Designing a Minibinder for a DUF2829 Protein

Our target is a DUF2829 domain-containing protein from Methyloglobulus, or possibly one domain of it.

Its sequence: MNKSWSDSLKEATRQALQDCWPLSEDGCLHMKNGNGSFGTMRSGDLLDEKWLIKDKKTGAEYLYTSIDELIASGWAVD

The starting minibinder, 83 residues long: NKLRRLMRKMKEWYKELKSKVEERSKGIKSKDEKIKIVLELSEELFEEFKKENPEDLNEAILKEVTRMKKIIVNVLIEEVRAQ

Predicted complex (target, then binder):
């Protein structure tokens, strides 16, 4: 990860996670990481406030304890 | 920011629906009966939601809110099937 996301993008990410919106046509929230990775969050997990990201390329799953931790790890809405 | 506010209300709507489904389903073992309860309560509560927010629901917002309602109903049905 070579740079931090802007404050406005971090806030947009927080709002999307809190609101469970916007969801793409596949019912997922699409995410990007400052390290170049891409991920998805499932609607059911978002509704239950389970901060689980699945890496699109590898399928690896990352479970965060809070929205703050998720954003601090480099994730933002894509 | 009408749409964002309504989506926050839909998240609360999900919690309310889930709670009422759990209460209504107490002691019921049949998955088919539980799914019927989800479908019936979701329609009743969604009509109430629309009545409570009539001036906020233009055509575009209603489309998005209805899409979220369908997603929520599917989530609850899949939870029943996984029991």
């Amino acid at each position: 990860m070579n740079k931090s996301w802007s404050d406005s993008l971090k806030e947009a990410t927080r709002q999307a996670l809190q609101d469970c919106w916007p969801l793409s046509e596949d019912g997922c929230l699409h995410m990007k990481n400052g390290n170049g990775s891409f991920g998805t969050m499932r609607s059911g997990d978002l509704l239950d406030e389970k901060w689980l990201i699945k890496d699109k390329k590898t399928g690896a799953e990352y479970l965060y304890t809070s929205i703050d931790e998720l954003i601090a790890s480099g994730w933002a809405v894509d | 920011n009408k749409l964002r506010r309504l989506m926050r209300k839909m998240k609360e709507w999900y919690k309310e629906l889930k709670s009422k489904v759990e209460e209504r389903s107490k002691g019921i073992k049949s998955k088919d009966e539980k799914i019927k309860i989800v479908l019936e309560l979701s329609e009743e509560l969604f009509e109430e939601f629309k009545k409570e927010n009539p001036e906020d629901l233009n055509e575009a917002i209603l489309k998005e809110v209805t899409r979220m309602k369908k997603i929520i109903v599917n989530v609850l049905i899949e939870e029943v099937r996984a029991q």

Every structure and effect on binding here is a computed prediction, presumably a reasonable guess, and none is a measurement.

The target's site offers hydrophobic W21 and L23 on a loop and L47 on a helix, along with acidic D19 and D48. The binder meets it with helices 1 and 3. Each candidate mutates the best binder so far, which we call the parent sequence.

Does R4K+R8D+K18F+I71L undermine what the parent sequence does well? Yes, severely, the prediction says. Binder R4 and R8 start out in salt bridges with target D19, and binder K18 with target D48, while I71 only grazes the site. The candidate cannot be placed reliably. Trading away positive charges beside these acids is a plausible cause.

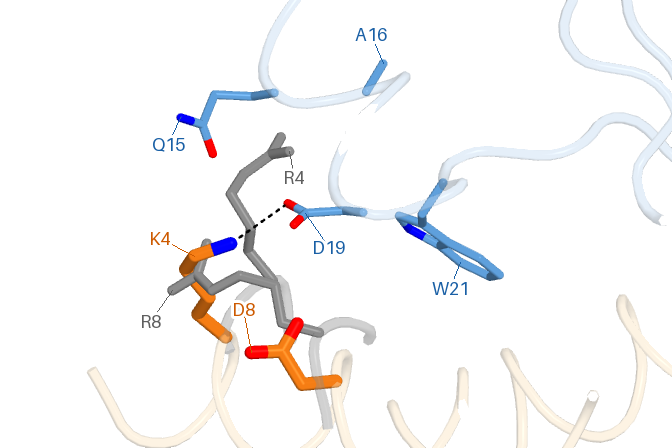
R4K+R8D near target D19 and W21, with old side chains gray, new ones orange and target residues blue. Each close-up shows one of several predicted models, with close polar atoms joined by dashes; the text counts only contacts that most of the models share.

Does M7H+Y14L+I72M improve complementarity? No, predicted binding worsens. Binder H7 still meets target W21, but L14, though touching target L47, lacks the hydroxyl for tyrosine's hydrogen bond to target D48. Binder M72 loses isoleucine's contact with target L47. The binder also shifts, breaking its R8 salt bridge, so blame is hard to assign.

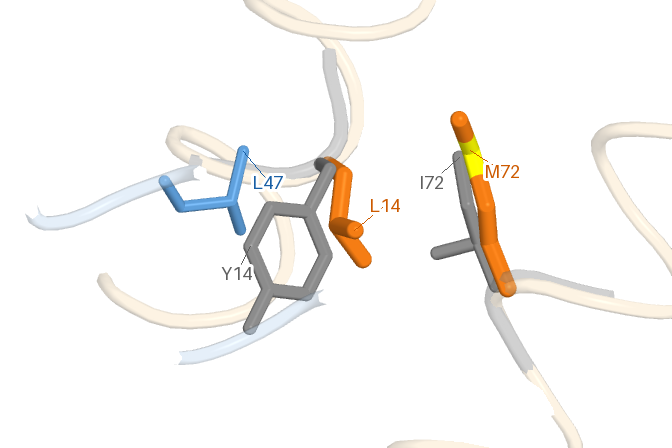
Y14L+I72M near target L47, with the old binder laid onto the new pose.

With M7W+R8N+I72W, is binding increased, decreased or unchanged? Greatly decreased, by prediction, and no dependable pose emerges. Asparagine cannot replace the salt bridge from binder R8 to target D19, and the tryptophans may be too bulky where binder M7 and I72 rest against target W21 and L47.

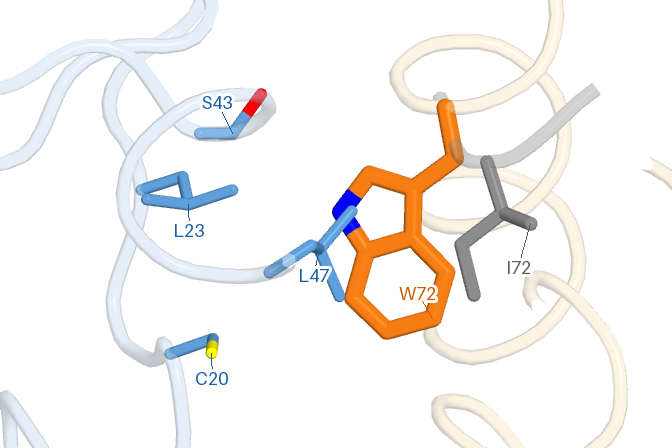
I72W near target L23, S43 and L47.

Would you label R4M+M7I+K26L a gain, a loss or neutral? A predicted gain, and it becomes the parent sequence. On helix 1, M4 gives up arginine's salt bridge but still lies against target D19 and W21, and binder I7 keeps methionine's contact with that tryptophan. L26, in a binder loop, makes no lasting target contact. Binder R67 and M68 now reach target W21, while binder L3 leaves it and K11 parts from target E49. Better packing around the indole ring may explain the gain, though no single mutation can claim it.

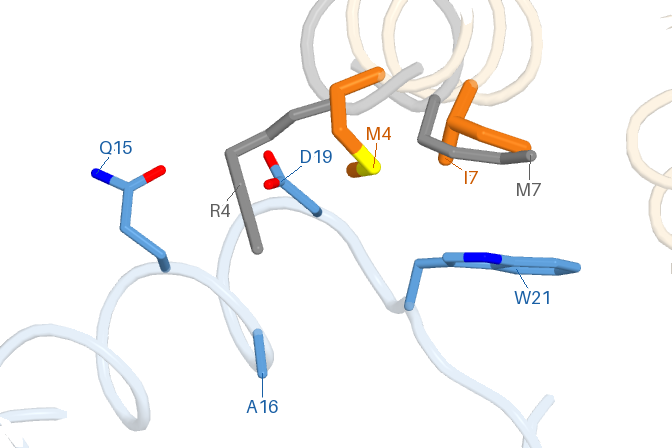
R4M+M7I near target D19 and W21.

Which way does I7R+R8E+K11G+I71D shift affinity? Steeply downward, the prediction says, with no trustworthy pose. Charges replace the isoleucines touching target W21 and L23, and an acid replaces the arginine paired with target D19. Glycine also removes the lysine side chain that hydrogen-bonds to the backbone of target Q18. Any of these could hurt.

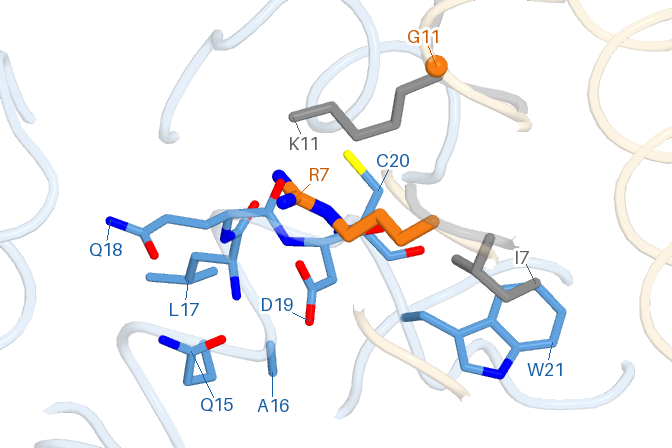
I7R+K11G near target Q18, D19 and W21, with the candidate laid onto the earlier design's pose.

Does E64I alone undermine the parent sequence? Yes, predicted binding falls sharply. On helix 3, both glutamate and isoleucine lie against target W21. Binder M4 loses that ring and other helix 1 contacts rearrange, but this does not really explain so large a drop. A more hydrophobic neighbor for tryptophan is not automatically a better one.

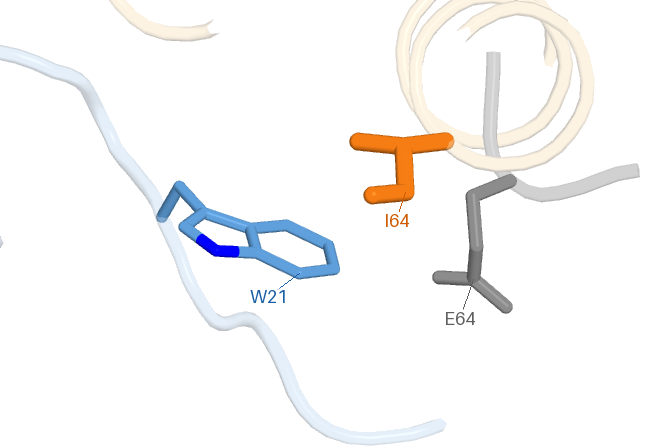
E64I beside target W21.

Does M68F improve the fit at the interface? Yes, modelled binding improves, and we carry it forward. Where methionine on helix 3 leans only on target W21, phenylalanine reaches target W21, L23 and L47. Its broad ring presumably fills the space between the target's loop and helix.

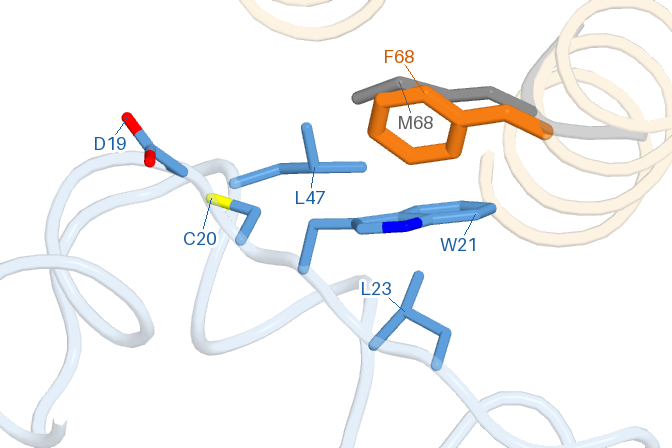
M68F among target W21, L23 and L47.

How would you classify binding after K18Y+E64H+R67Q+E79N? Much decreased in the prediction. Binder Y18 loses lysine's salt bridge to target D48, and binder Q67 loses arginine's contact with target W21 and its hydrogen bonds to the backbone of target L23 and S24. Position 64 only brushes the tryptophan either way. Removing binder E79 from beside target D48 should ease repulsion, but any benefit seems outweighed.

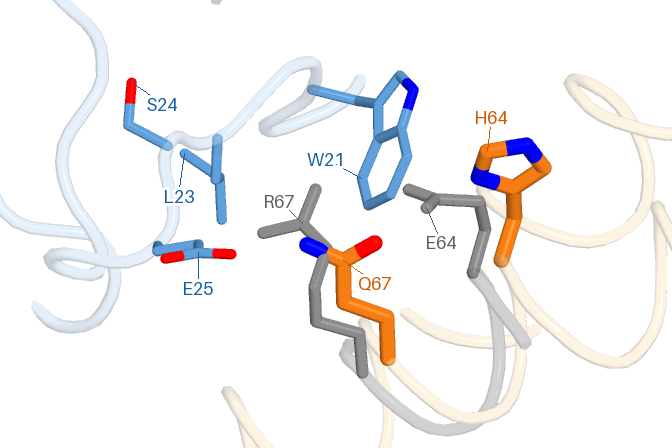
R67Q+E64H near target W21, L23 and S24.

Is N58T a gain, a loss or neutral? Predicted to be about neutral, so the parent sequence stays. Neither side chain at this binder loop position keeps contact with the target.

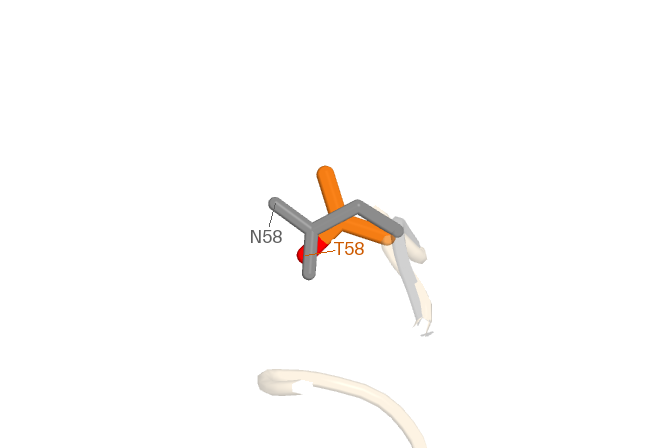
N58T, with no target residue close enough to be drawn.

In which direction does R67F move affinity? Neither; predicted affinity is about the same, and the mutation is not adopted here. Arginine's hydrogen bonds to the target backbone give way to a ring lying against target W21, L23 and E25. The packing apparently repays the lost polar bonds.

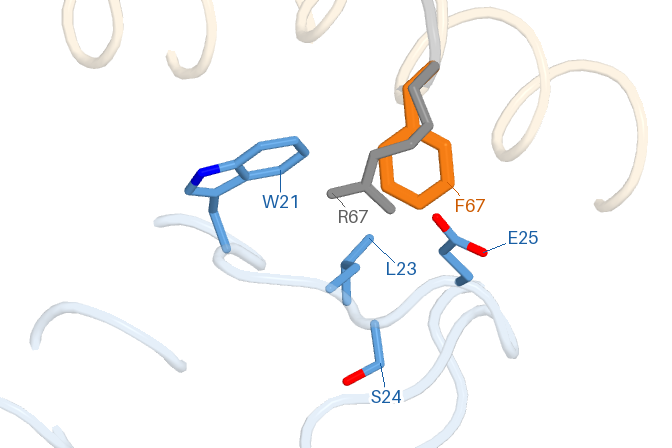
R67F near target W21, L23, S24 and E25.

Does E55K+E64D+V75A undercut what we already have? Yes, heavily, as modelled. Binder loop position 55 stays off the target, and binder D64 touches target W21 more than glutamate does. Alanine, however, scarcely reaches target G44, where valine sits snugly. Glycine has no side chain to offer, so the binder may need to supply the bulk. Binder Y14 and R67 also lose hydrogen bonds to target D48 and S24, leaving the cause uncertain.

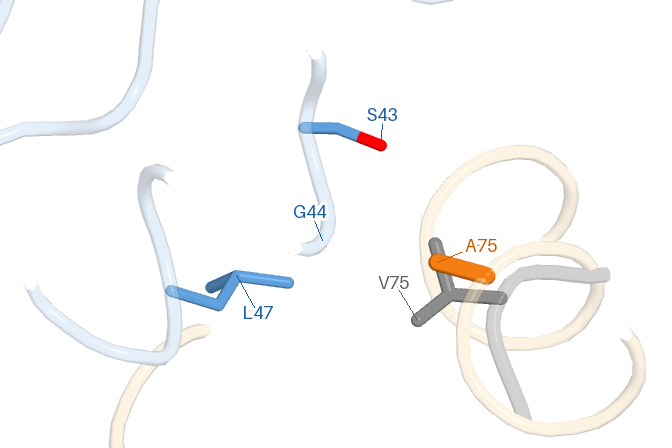
V75A near target S43, G44 and L47.

Does M4Y+Y14D+F68M make the surfaces more complementary? No, predicted binding is far worse, and the pose is unresolved. The candidate undoes the helpful phenylalanine and enlarges the residue facing target D19 and W21. It also swaps the tyrosine bonded to target D48 for an acid, which probably repels it.

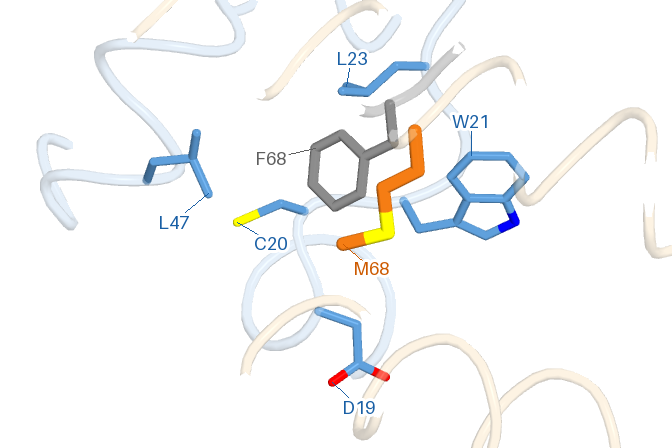
F68M among target W21, L23 and L47.

Does I7V+K11E+R67Q leave binding increased, decreased or unchanged? Strongly decreased, by computation, with no credible placement. Valine offers target W21 less surface, and the lysine and arginine that hydrogen-bond to the target backbone are both gone. Glutamate at position 11 may also repel target D19.

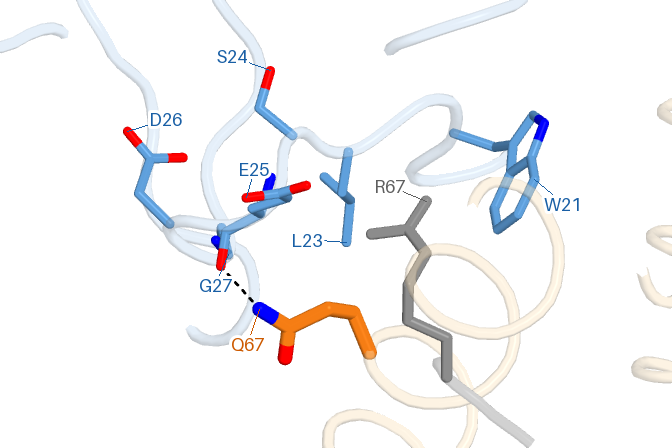
R67Q near target W21, L23, S24 and E25.

What label suits N58T+R67F+E79K+V80I: gain, loss or neutral? Gain, says the prediction, and this becomes the parent sequence. On helix 3, K79 turns a like-charge encounter with target D48 into a salt bridge. Binder F67 again trades hydrogen bonds for packing, while T58 and I80 hold no steady contact. Since N58T and R67F are each neutral alone, the charge reversal is the likeliest contributor, though it is not tested by itself.

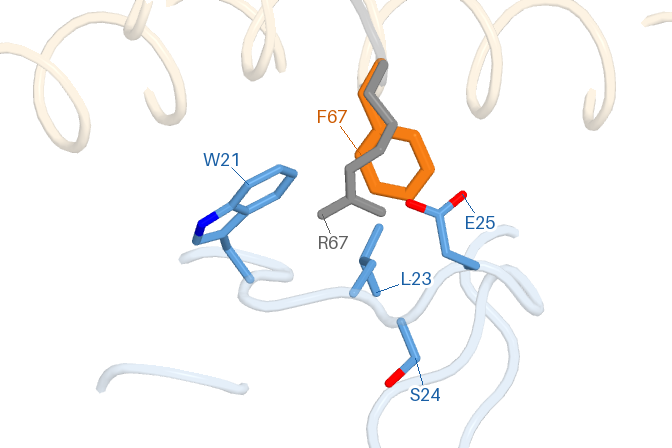
R67F beside target W21, L23, S24 and E25.

Where does E64V+F67V+F68V send affinity? Far downward, as predicted. Binder positions 64 and 68 still touch target W21, but V68 no longer reaches target L23 or L47, and V67 loses its hold altogether. Valine seems too short to replace the rings, and it is also a poor helix former.

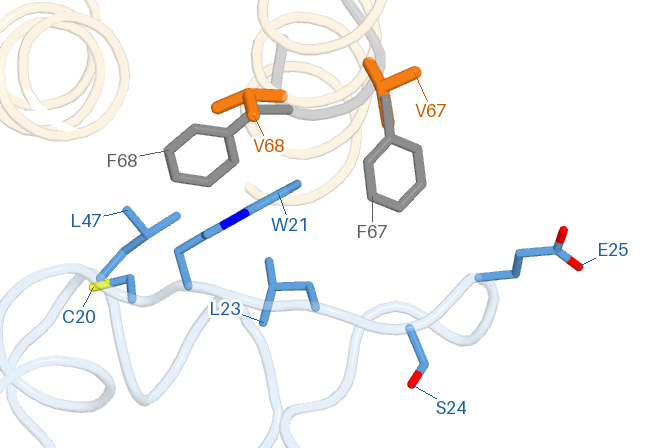
F68V+F67V near target W21, L23 and L47.

Does M4R+I7M+A60L+F67Y undermine the parent sequence's strengths? Yes, by a wide predicted margin. Binder R4 regains its salt bridge to target D19, M7 still touches target W21, and L60 stays clear of the site. Binder Y67 exchanges ring packing for a hydrogen bond to the backbone of target S24. Binder positions 4, 64, 67 and 68 all lose target W21, which suggests that the new polar bonds cannot make up for uncovering it.

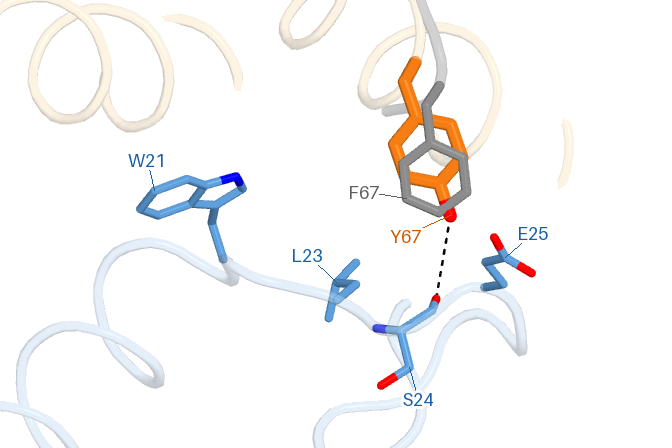
F67Y near target W21, L23, S24 and E25.

The best design overall carries R4M+M7I+K26L+N58T+R67F+M68F+E79K+V80I. It is predicted to bind far better than the start, with a confidently modelled interface.

Its sequence: NKLMRLIRKMKEWYKELKSKVEERSLGIKSKDEKIKIVLELSEELFEEFKKENPEDLTEAILKEVTFFKKIIVNVLIEKIRAQ

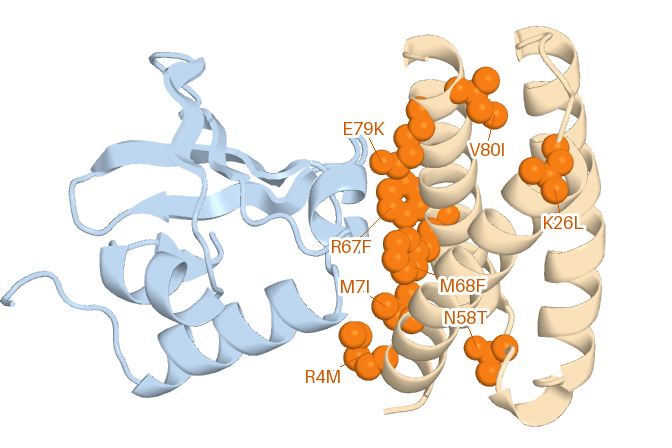
The whole final complex, with the target pale blue, the binder pale orange and side chains that differ from the start as orange spheres.

So what does this target want? The predictions favor surrounding its W21 with binder M4, I7, E64, F67 and F68. Phenylalanine at 68, which also reaches target L23 and L47, has the clearest individual support. Position 67 accepts arginine or phenylalanine, while 64 strongly prefers glutamate to isoleucine. Binder V75 covers target G44.

Around that core, they favor positive charges facing the target's acids: binder R8 for target D19, and binder K18 and K79 for target D48. Binder K11 hydrogen-bonds to the backbone of target Q18, binder Y14 engages target L47 and D48, and binder E78 pairs with target R42.

They argue against acids at binder positions 8, 11 and 14, charges in place of the isoleucines at 7 and 71, and smaller side chains at 67, 68 and 75. These warnings come from mutations made together, so hold each one loosely.